# Fitting a minibinder to a nucleoside diphosphate kinase regulator

How do you cover a greasy patch without stranding the polar groups around it? That is the problem posed by this site on a nucleoside diphosphate kinase regulator from Oxalobacteraceae. Leucine, phenylalanine, methionine and proline lie among charged side chains and loop backbone, and any polar group that a binder shields from water needs a new partner.

The target, possibly a single domain of the protein: MKPEIFVLASDAERLENIADRLPASAVDCKNALLDELARADIVEADQLPARVVTMNSSVRFEVSEPREEFCLTLVYPADLNTAPNQISVLTPMGTALLGMAEGNTIEWPRRDGQAVQVRVLEVLSQWNGQACLRAAQ

The starting binder, 84 residues long: SELREALEELKKLFEEYLSKEEEDEELEEKIDEVMKKVYEYLKKHPEFESVAANAFIMIYEYGKAYLKEEYKYLLNIVKNLLSQ

Folding the sequences together gives this model.
Amino acid sequence: MKPEIFVLASDAERLENIADRLPASAVDCKNALLDELARADIVEADQLPARVVTMNSSVRFEVSEPREEFCLTLVYPADLNTAPNQISVLTPMGTALLGMAEGNTIEWPRRDGQAVQVRVLEVLSQWNGQACLRAAQ
Amino acid sequence: SELREALEELKKLFEEYLSKEEEDEELEEKIDEVMKKVYEYLKKHPEFESVAANAFIMIYEYGKAYLKEEYKYLLNIVKNLLSQ
Repeated sequence: MKPEIFVLASDAERLENIADRLPASAVDCKNALLDELARADIVEADQLPARVVTMNSSVRFEVSEPREEFCLTLVYPADLNTAPNQISVLTPMGTALLGMAEGNTIEWPRRDGQAVQVRVLEVLSQWNGQACLRAAQ
Repeated sequence: SELREALEELKKLFEEYLSKEEEDEELEEKIDEVMKKVYEYLKKHPEFESVAANAFIMIYEYGKAYLKEEYKYLLNIVKNLLSQ
């Protein structure tokens, strides 16, 4: 059973526009992103639950088998730069993280077909001074 | 070395991909084949561990590039690996 996810209305609109403009070769990526948006609770900033992964969030999460921790910033493709700690929302992991609350898990297949558990440990909003905040909400 | 040769090939392929205006599915498949070679070498050779190597491994395991911005990001990672 997939955990409930929340997405800001402004992010959902931008993500739908990005999905509509994806090349034909990205049909699987498009469908996965649109499916997540279709099941999401689309909210305004004042209705967004605390500790939910949003666009531009830095997220600390763990994978199982072997257990490893990562900290990455979830970004739109246009915002990718040279920092090695970014993940595009269009990647399978980026799509899976979008809208997840702290403590939630999702099962994810690696390329070798072995399933791993991905758990959100901490959603960092202003921890690094990143401009991913909706704090003025 | 085999790793350096694969990285140089991958750099060429990314540069070719980024120079084109239209998508090229054959080139994308070739890129994925060479990425797999680099991934397997890095996983088997912990003496090559670095921030760039870990980023490459994570992206191969859980990511996939669909847009030029993502390919540009991957090219930067490959350039970092070559400078080591």

All structures and outcomes here are computed, so "better" and "poorer" describe modelled interfaces that no experiment has checked.

Every swap is in the binder. Each mutant is built on and compared with the template, meaning the best design so far, and its swaps are kept only if it improves on that design.

## 1. p.Glu69Arg

Glu69, in binder helix 4, rests against target Pro77. Arginine there is expected to hurt. The model cannot place this mutant reliably, so its contacts are unknown. The swap both reverses the charge and lengthens the side chain, and either could be responsible.

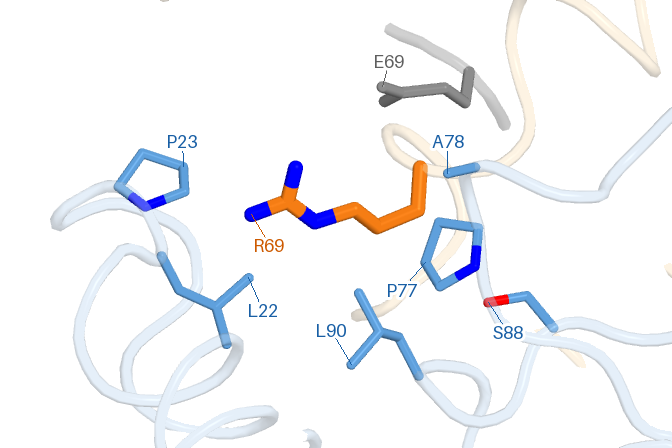
p.Glu69Arg overlaid on the template's pose near target Leu22, Pro77 and Leu90, with the old side chain gray, the new one orange and target residues blue. Here and below, any dashes link polar atoms that lie close in one sampled model; a bond that most other predictions lack is treated as absent in the text.

## 2. p.Tyr60Leu

Tyr60 in helix 3 lies against target Arg111 and hydrogen-bonds to it through the backbone. The leucine mutant is a poorer predicted binder, with no dependable pose. Leucine retains the backbone groups, so the ring is the likelier loss: an aromatic face suits arginine's flat, charged end better than a branched aliphatic group does.

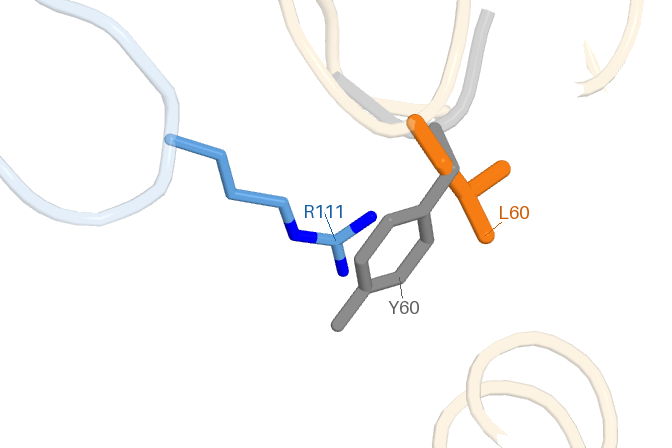
p.Tyr60Leu beside target Arg111.

## 3. p.Tyr66Trp

Tyr66, in the loop after helix 3, covers target Ala26, Cys29 and Leu90. Tryptophan is expected to hurt, and the binder's position becomes uncertain. Those nonpolar neighbors should welcome a ring, but perhaps not one as broad as an indole.

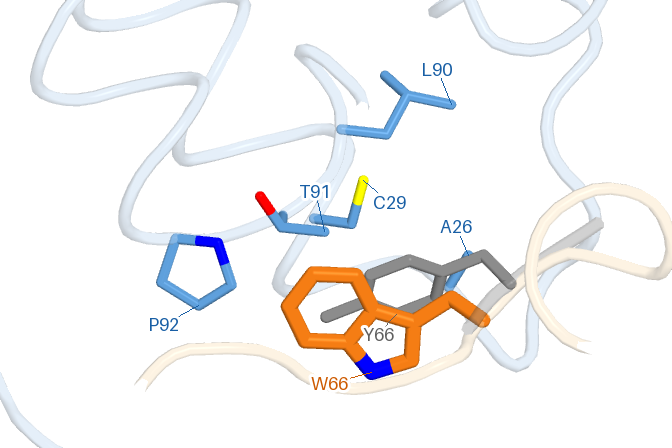
p.Tyr66Trp near target Ala26, Cys29 and Leu90.

## 4. p.Tyr73Trp

Tyr73 in helix 4 nestles against target Leu80, Asn81, Ala83 and Gln86, hydrogen-bonding to the backbone of Ala83 and Gln86. The result is a poorer predicted binder that finds no convincing placement. Tyrosine's hydroxyl can both donate and accept hydrogen bonds, and the bulkier tryptophan, which only donates, probably cannot reproduce that fit.

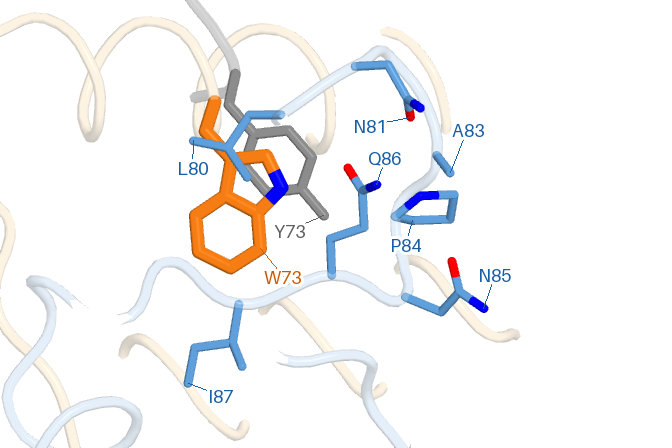
p.Tyr73Trp with target Leu80, Asn81, Ala83 and Gln86.

## 5. p.Glu28Gln, p.Leu67Phe and p.Glu69Lys

Glu28 in helix 2 has no consistent target partner. Loop residue Leu67 touches target Leu22, Pro77 and Leu90, while binder Glu69 also meets Pro77. Together the swaps are expected to hurt, leaving the pose unresolved. Phenylalanine might crowd the patch, and lysine might repeat arginine's trouble at 69, but neither is isolated.

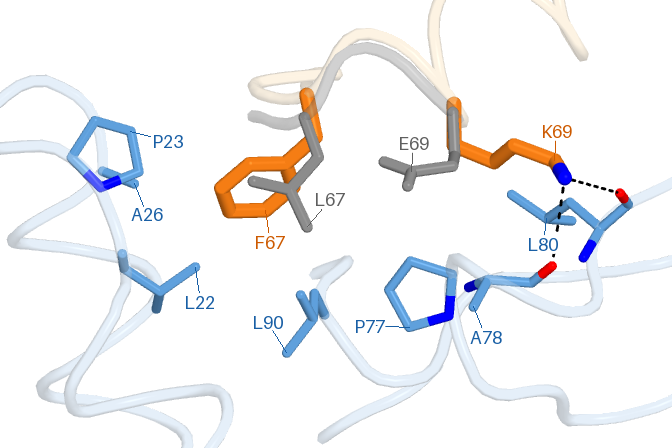
p.Leu67Phe and p.Glu69Lys near target Leu22, Pro77 and Leu90.

## 6. p.Ala55Val

Ala55 in helix 3 just grazes target Pro84. Valine leaves predicted binding about level, so alanine stays. The new side chain only brushes target Leu72, Pro84, Asn85 and Gln86. Elsewhere, binder Val51 reaches target Asn85 and binder Met58 reaches target Phe61 and Met93, while binder Glu70 loses its packing against target Ser88. These shifts may simply cancel.

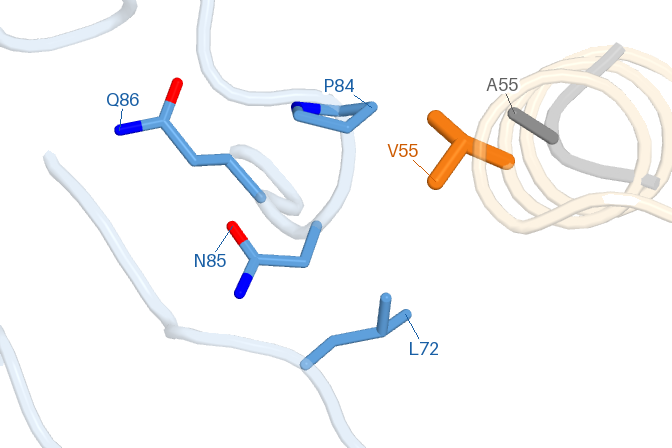
p.Ala55Val among target Leu72, Pro84, Asn85 and Gln86.

## 7. p.Tyr62Ser

Tyr62 in helix 3 leans on target Met93 and Arg110 and shares a backbone-to-backbone hydrogen bond with Met93. Serine is expected to make little difference and is not kept. It preserves that bond and touches target Ile87 and Met93, though no longer Arg110. The backbone bond needs no ring, which may explain why such a drastic trim is tolerated.

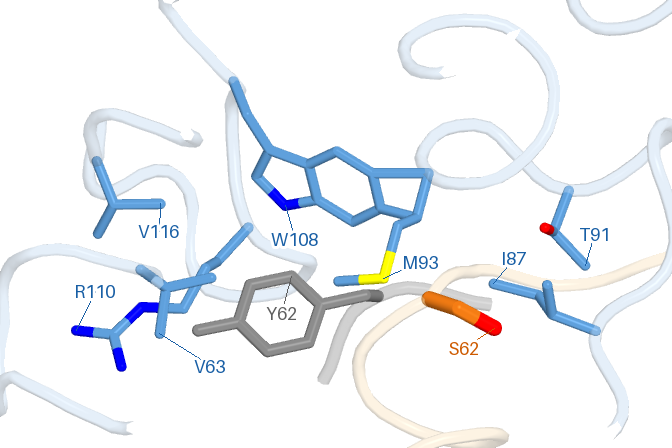
p.Tyr62Ser with target Ile87, Met93 and Arg110.

## 8. p.Glu69Tyr

Binder Glu69, the neighbor of target Pro77, now becomes aromatic. This mutant is a poorer predicted binder, without a trustworthy pose. Rings often stack well on proline, but there is no sign of that benefit here. Since tyrosine is neutral, positive charge cannot be the whole story at 69. Arginine, lysine and tyrosine all remove the acid and extend the side chain, so either change could matter.

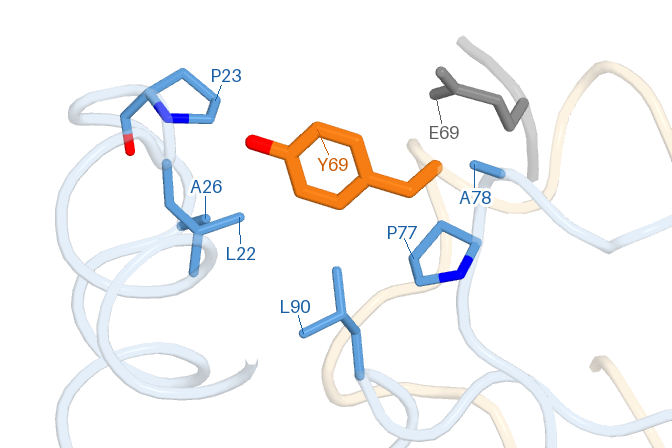
p.Glu69Tyr overlaid on the template's pose near target Leu22, Pro77 and Leu90.

## 9. p.Glu23Arg, p.Ala55Lys and p.Tyr62Ala

Loop residue Glu23 hydrogen-bonds to target Ser25, Ala55 skims target Pro84, and Tyr62 engages target Met93 and Arg110. The combination is expected to hurt, and no reliable complex emerges. Serine was tolerated at 62, so losing the ring is an unconvincing explanation by itself. The added positive residues are also suspects, but the effects cannot be separated.

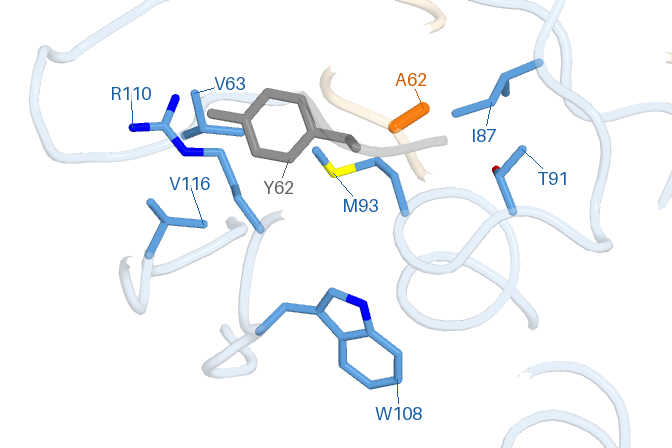
p.Tyr62Ala with target Ile87, Met93 and Arg110.

## 10. p.Asn76Leu

Asn76 in helix 4 makes only glancing contact with target Asn81 and Thr82. Leucine gives a poorer predicted binder whose placement is doubtful. Such light contacts do not really explain this, although a greasy side chain may be ill suited to that polar rim.

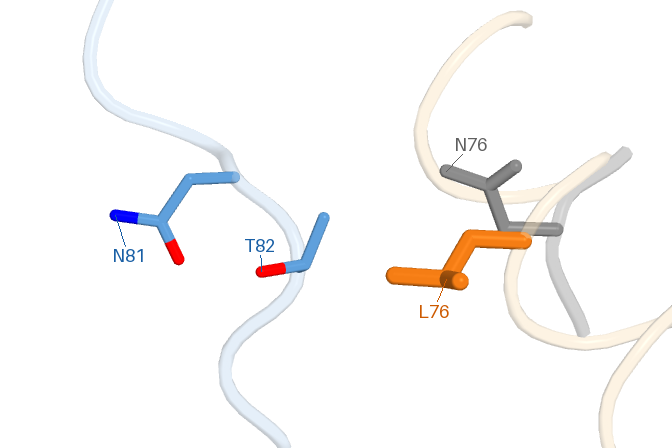
p.Asn76Leu beside target Asn81 and Thr82.

## 11. p.Lys64His

Loop residue Lys64 lightly brushes target Thr91, Pro92 and Arg111. With histidine, predicted binding is essentially unchanged, and the template stands. Histidine brushes the same residues, suggesting that neither side chain contributes much in this setting.

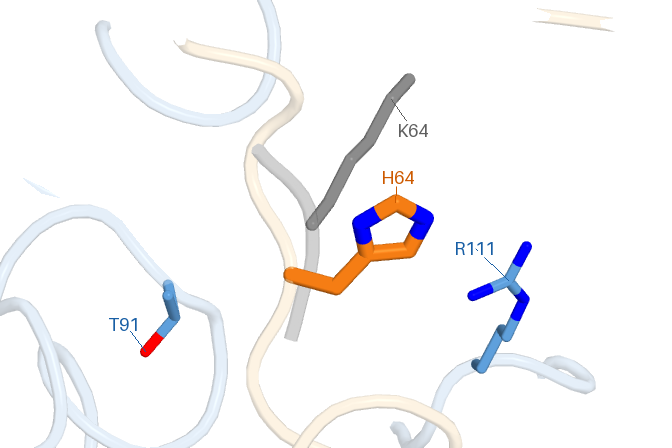
p.Lys64His near target Thr91 and Arg111.

## 12. p.Ala55Ile, p.Tyr62Phe and p.Tyr73Lys

Ala55 sits at the edge of target Pro84, Tyr62 meets target Met93 and Arg110, and Tyr73 packs and hydrogen-bonds along the target's Leu80 to Gln86 stretch. This is a far poorer predicted binder, with no credible pose. Losing Tyr73 is a plausible cause, given mutant 4, but isoleucine at 55 and phenylalanine at 62 are not tested alone and may contribute.

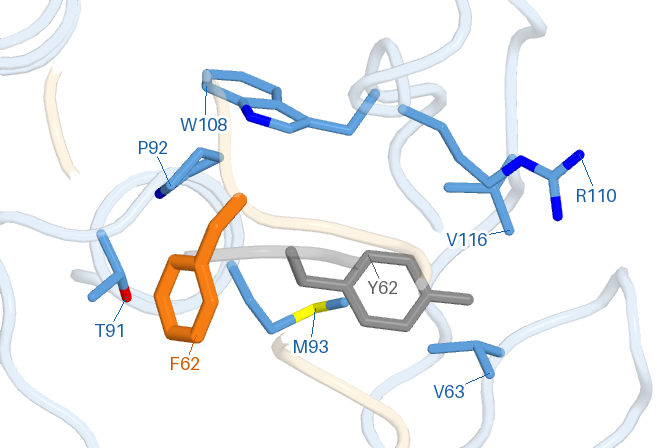
p.Tyr62Phe near target Met93, Arg110 and Val116.

## 13. p.Leu27Ile

Leu27 in helix 2 makes no lasting contact with the target. Isoleucine is expected to help, and this mutant becomes the template. Ile27 makes no lasting contact either. Binder Met58 gains packing against target Met93, while binder Glu23 loses its hydrogen bond to target Ser25. The contacts offer no clear explanation, though a shift in the binder's own packing is possible.

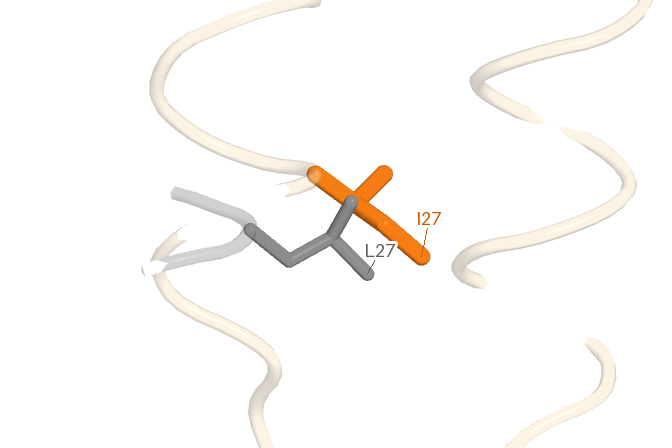
p.Leu27Ile, with no target residue close enough to draw.

## 14. p.Met58Ile

In the new template, Met58 of helix 3 fits against target Phe61, Phe70, Leu72 and Met93. The isoleucine mutant is a poorer predicted binder. Ile58 retains all of these except Phe61. Binder Val51 and Asn54 pick up target Asn85 and Phe70 respectively, but binder Glu23 leaves target Pro23, and binder Tyr66 leaves target Ala26 and Cys29. With these neighbors, the shorter, stiffer side chain seems to seat the binder less well.

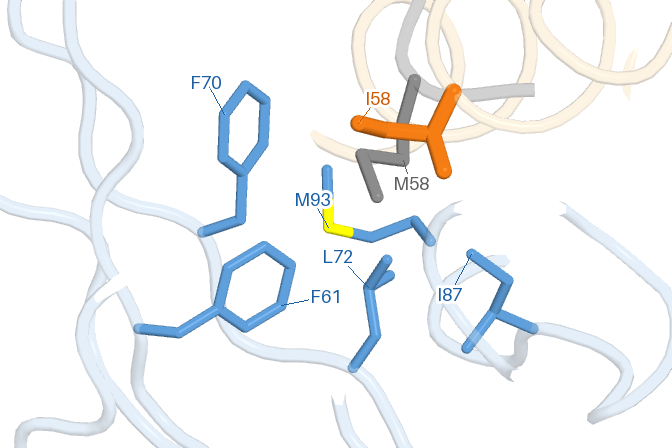
p.Met58Ile among target Phe61, Phe70, Leu72 and Met93.

## 15. p.Lys43Glu, p.Glu61Phe and p.Tyr66Met

Lys43 in helix 2 forms a salt bridge with target Glu68. Glu61 in helix 3 bonds backbone to backbone with target Arg111, and Tyr66 covers target Ala26 and Cys29. These swaps are collectively expected to hurt. Phe61 of the binder keeps the backbone bond and adds packing on target Arg110, and Met66 holds the tyrosine's contacts, but Glu43 loses the bridge. Putting an acid opposite an acid is the most visible liability, though it is not tested separately.

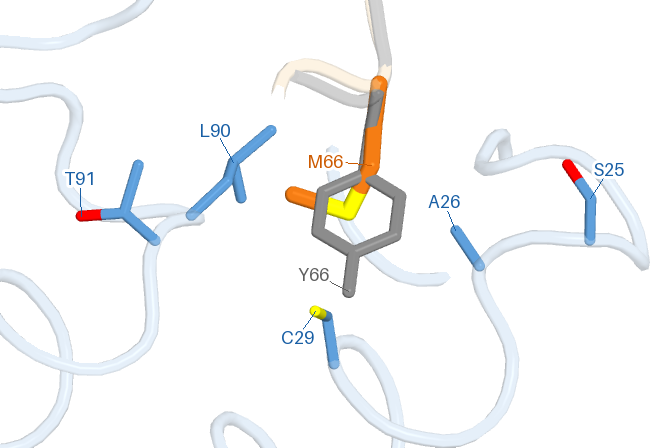
p.Tyr66Met with target Ala26, Cys29 and Leu90.

## 16. p.Glu29Lys

Glu29 in helix 2 has no regular partner on the target. Lysine there makes a poorer predicted binder. It finds no partner either, and the only contact change is that binder Tyr73 slips off target Asn81. The reason is unclear, but the charge reversal might disturb the binder's own helices.

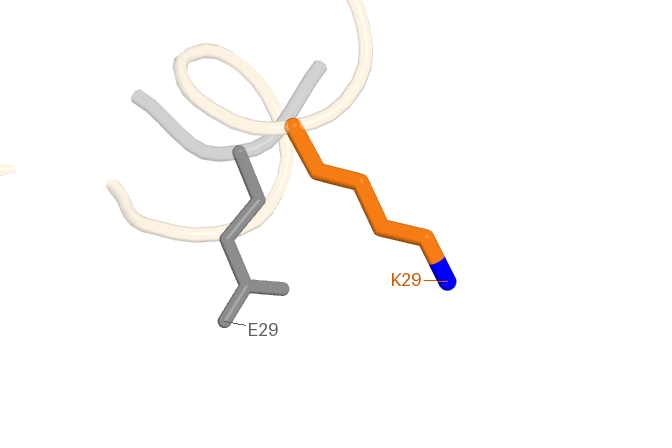
p.Glu29Lys, with no target residue near enough to show.

## 17. p.Asn54Lys, p.Met58Ile and p.Ile59Tyr

All three positions are in helix 3. Asn54 has no stable target contact, Met58 fills the target's Phe61, Phe70, Leu72 and Met93 patch, and Ile59 grazes target Arg111. The mutant is a better predicted binder, and all three swaps enter the template.

Lys54 lies on target Phe70 and hydrogen-bonds to the backbone of target Glu69. Ile58 covers methionine's whole patch plus target Ile87. Tyr59 packs against target Ile87 and Thr91 and hydrogen-bonds to the Ser88 backbone. Binder Val51 and Ile57 gain target Asn85 and Phe70 respectively, while binder Glu23 loses target Pro23 and binder Gly63 loses its backbone bond to target Arg111.

Lysine and tyrosine each pair a nonpolar body with a polar tip, which should suit this mixed surface. No single swap can take the credit, and since Ile58 was unfavorable alone, its new neighbors either accommodate it or outweigh its cost.

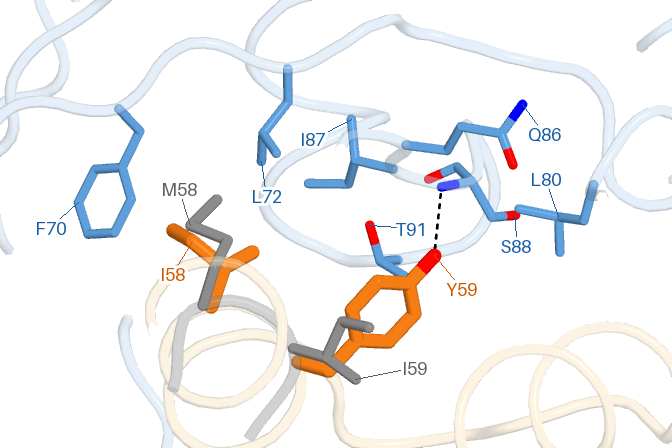
p.Met58Ile and p.Ile59Tyr with target Phe70, Leu72, Ile87, Ser88 and Thr91.

## 18. p.Lys54Ile

Lys54 now lies along target Phe70 and bonds to the backbone of target Glu69. Isoleucine is expected to hurt. It still touches Phe70 but cannot make the hydrogen bond. Binder Ile57 also loses Phe70, and binder Ile58 loses target Phe61 and Ile87. This suggests that lysine's reach and amino group help hold the neighboring packing in place.

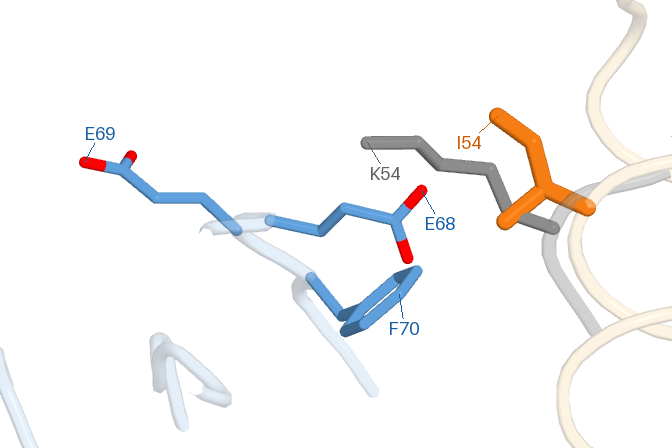
p.Lys54Ile beside target Glu68, Glu69 and Phe70.

## 19. p.Ala65Lys

Ala65, in the loop after helix 3, has no persistent target contact. The lysine mutant is a far better predicted binder and becomes the template. Lys65 itself only skims target Ser25. However, binder Tyr60 gains a hydrogen bond to target Arg111, and binder Gly63 recovers its backbone bond to the same residue. Binder Ile58 loses target Ile87, and binder Tyr73 loses target Pro84. The benefit is probably indirect, perhaps through a loop conformation that holds Arg111 better.

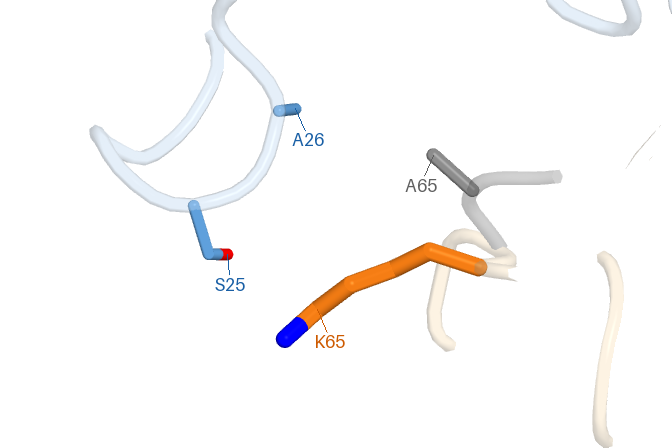
p.Ala65Lys near target Ser25 and Ala26.

## The overall best design

Mutant 19 comes out on top, carrying p.Leu27Ile, p.Asn54Lys, p.Met58Ile, p.Ile59Tyr and p.Ala65Lys. It is a far better predicted binder than the starting design, and its interface is modelled with confidence.

Its sequence: SELREALEELKKLFEEYLSKEEEDEEIEEKIDEVMKKVYEYLKKHPEFESVAAKAFIIYYEYGKKYLKEEYKYLLNIVKNLLSQ

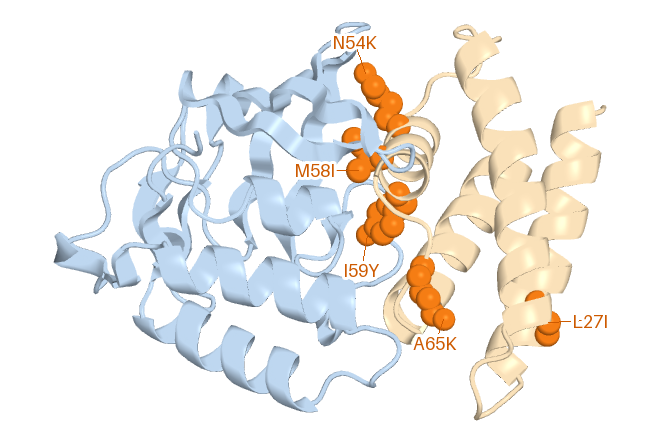
The whole final complex, with the target pale blue, the binder pale orange and side chains that differ from the start as orange spheres.

## What this target wants from a binder

The predictions favor a nonpolar center bordered by side chains that both pack and hydrogen-bond. Binder position 58 covers target Phe61, Phe70, Leu72 and Met93, with methionine preferred in the earlier setting and isoleucine serving alongside Lys54 and Tyr59. Position 54 favors a long, polar-tipped residue that reaches the target's Glu69 backbone. Binder Tyr59 and Tyr73 reach backbone groups between target Ala83 and Ser88, while binder Leu67 covers target Leu22 and Leu90.

Around target Arg111, the models favor tyrosine at binder position 60, supported by binder Asp32's salt bridge and backbone bonds from Glu61 and Gly63. Further salt bridges join binder Glu61 to target Arg110 and binder Lys43 to target Glu68. Glutamate remains the preferred residue at binder position 69, against target Pro77. Ile27 and Lys65 are favored despite touching little or nothing, whereas positions 55, 62 and 64 each tolerate a substitution without gain.

The swaps to avoid, on these predictions, are tryptophan at binder positions 66 or 73, arginine or tyrosine at 69, lysine at 29, and purely aliphatic replacements for Lys54, Tyr60 or Asn76. Extra bulk or grease is not enough here, and the modelled interface improves most directly where packing comes with a polar partner for the target's backbone or arginines.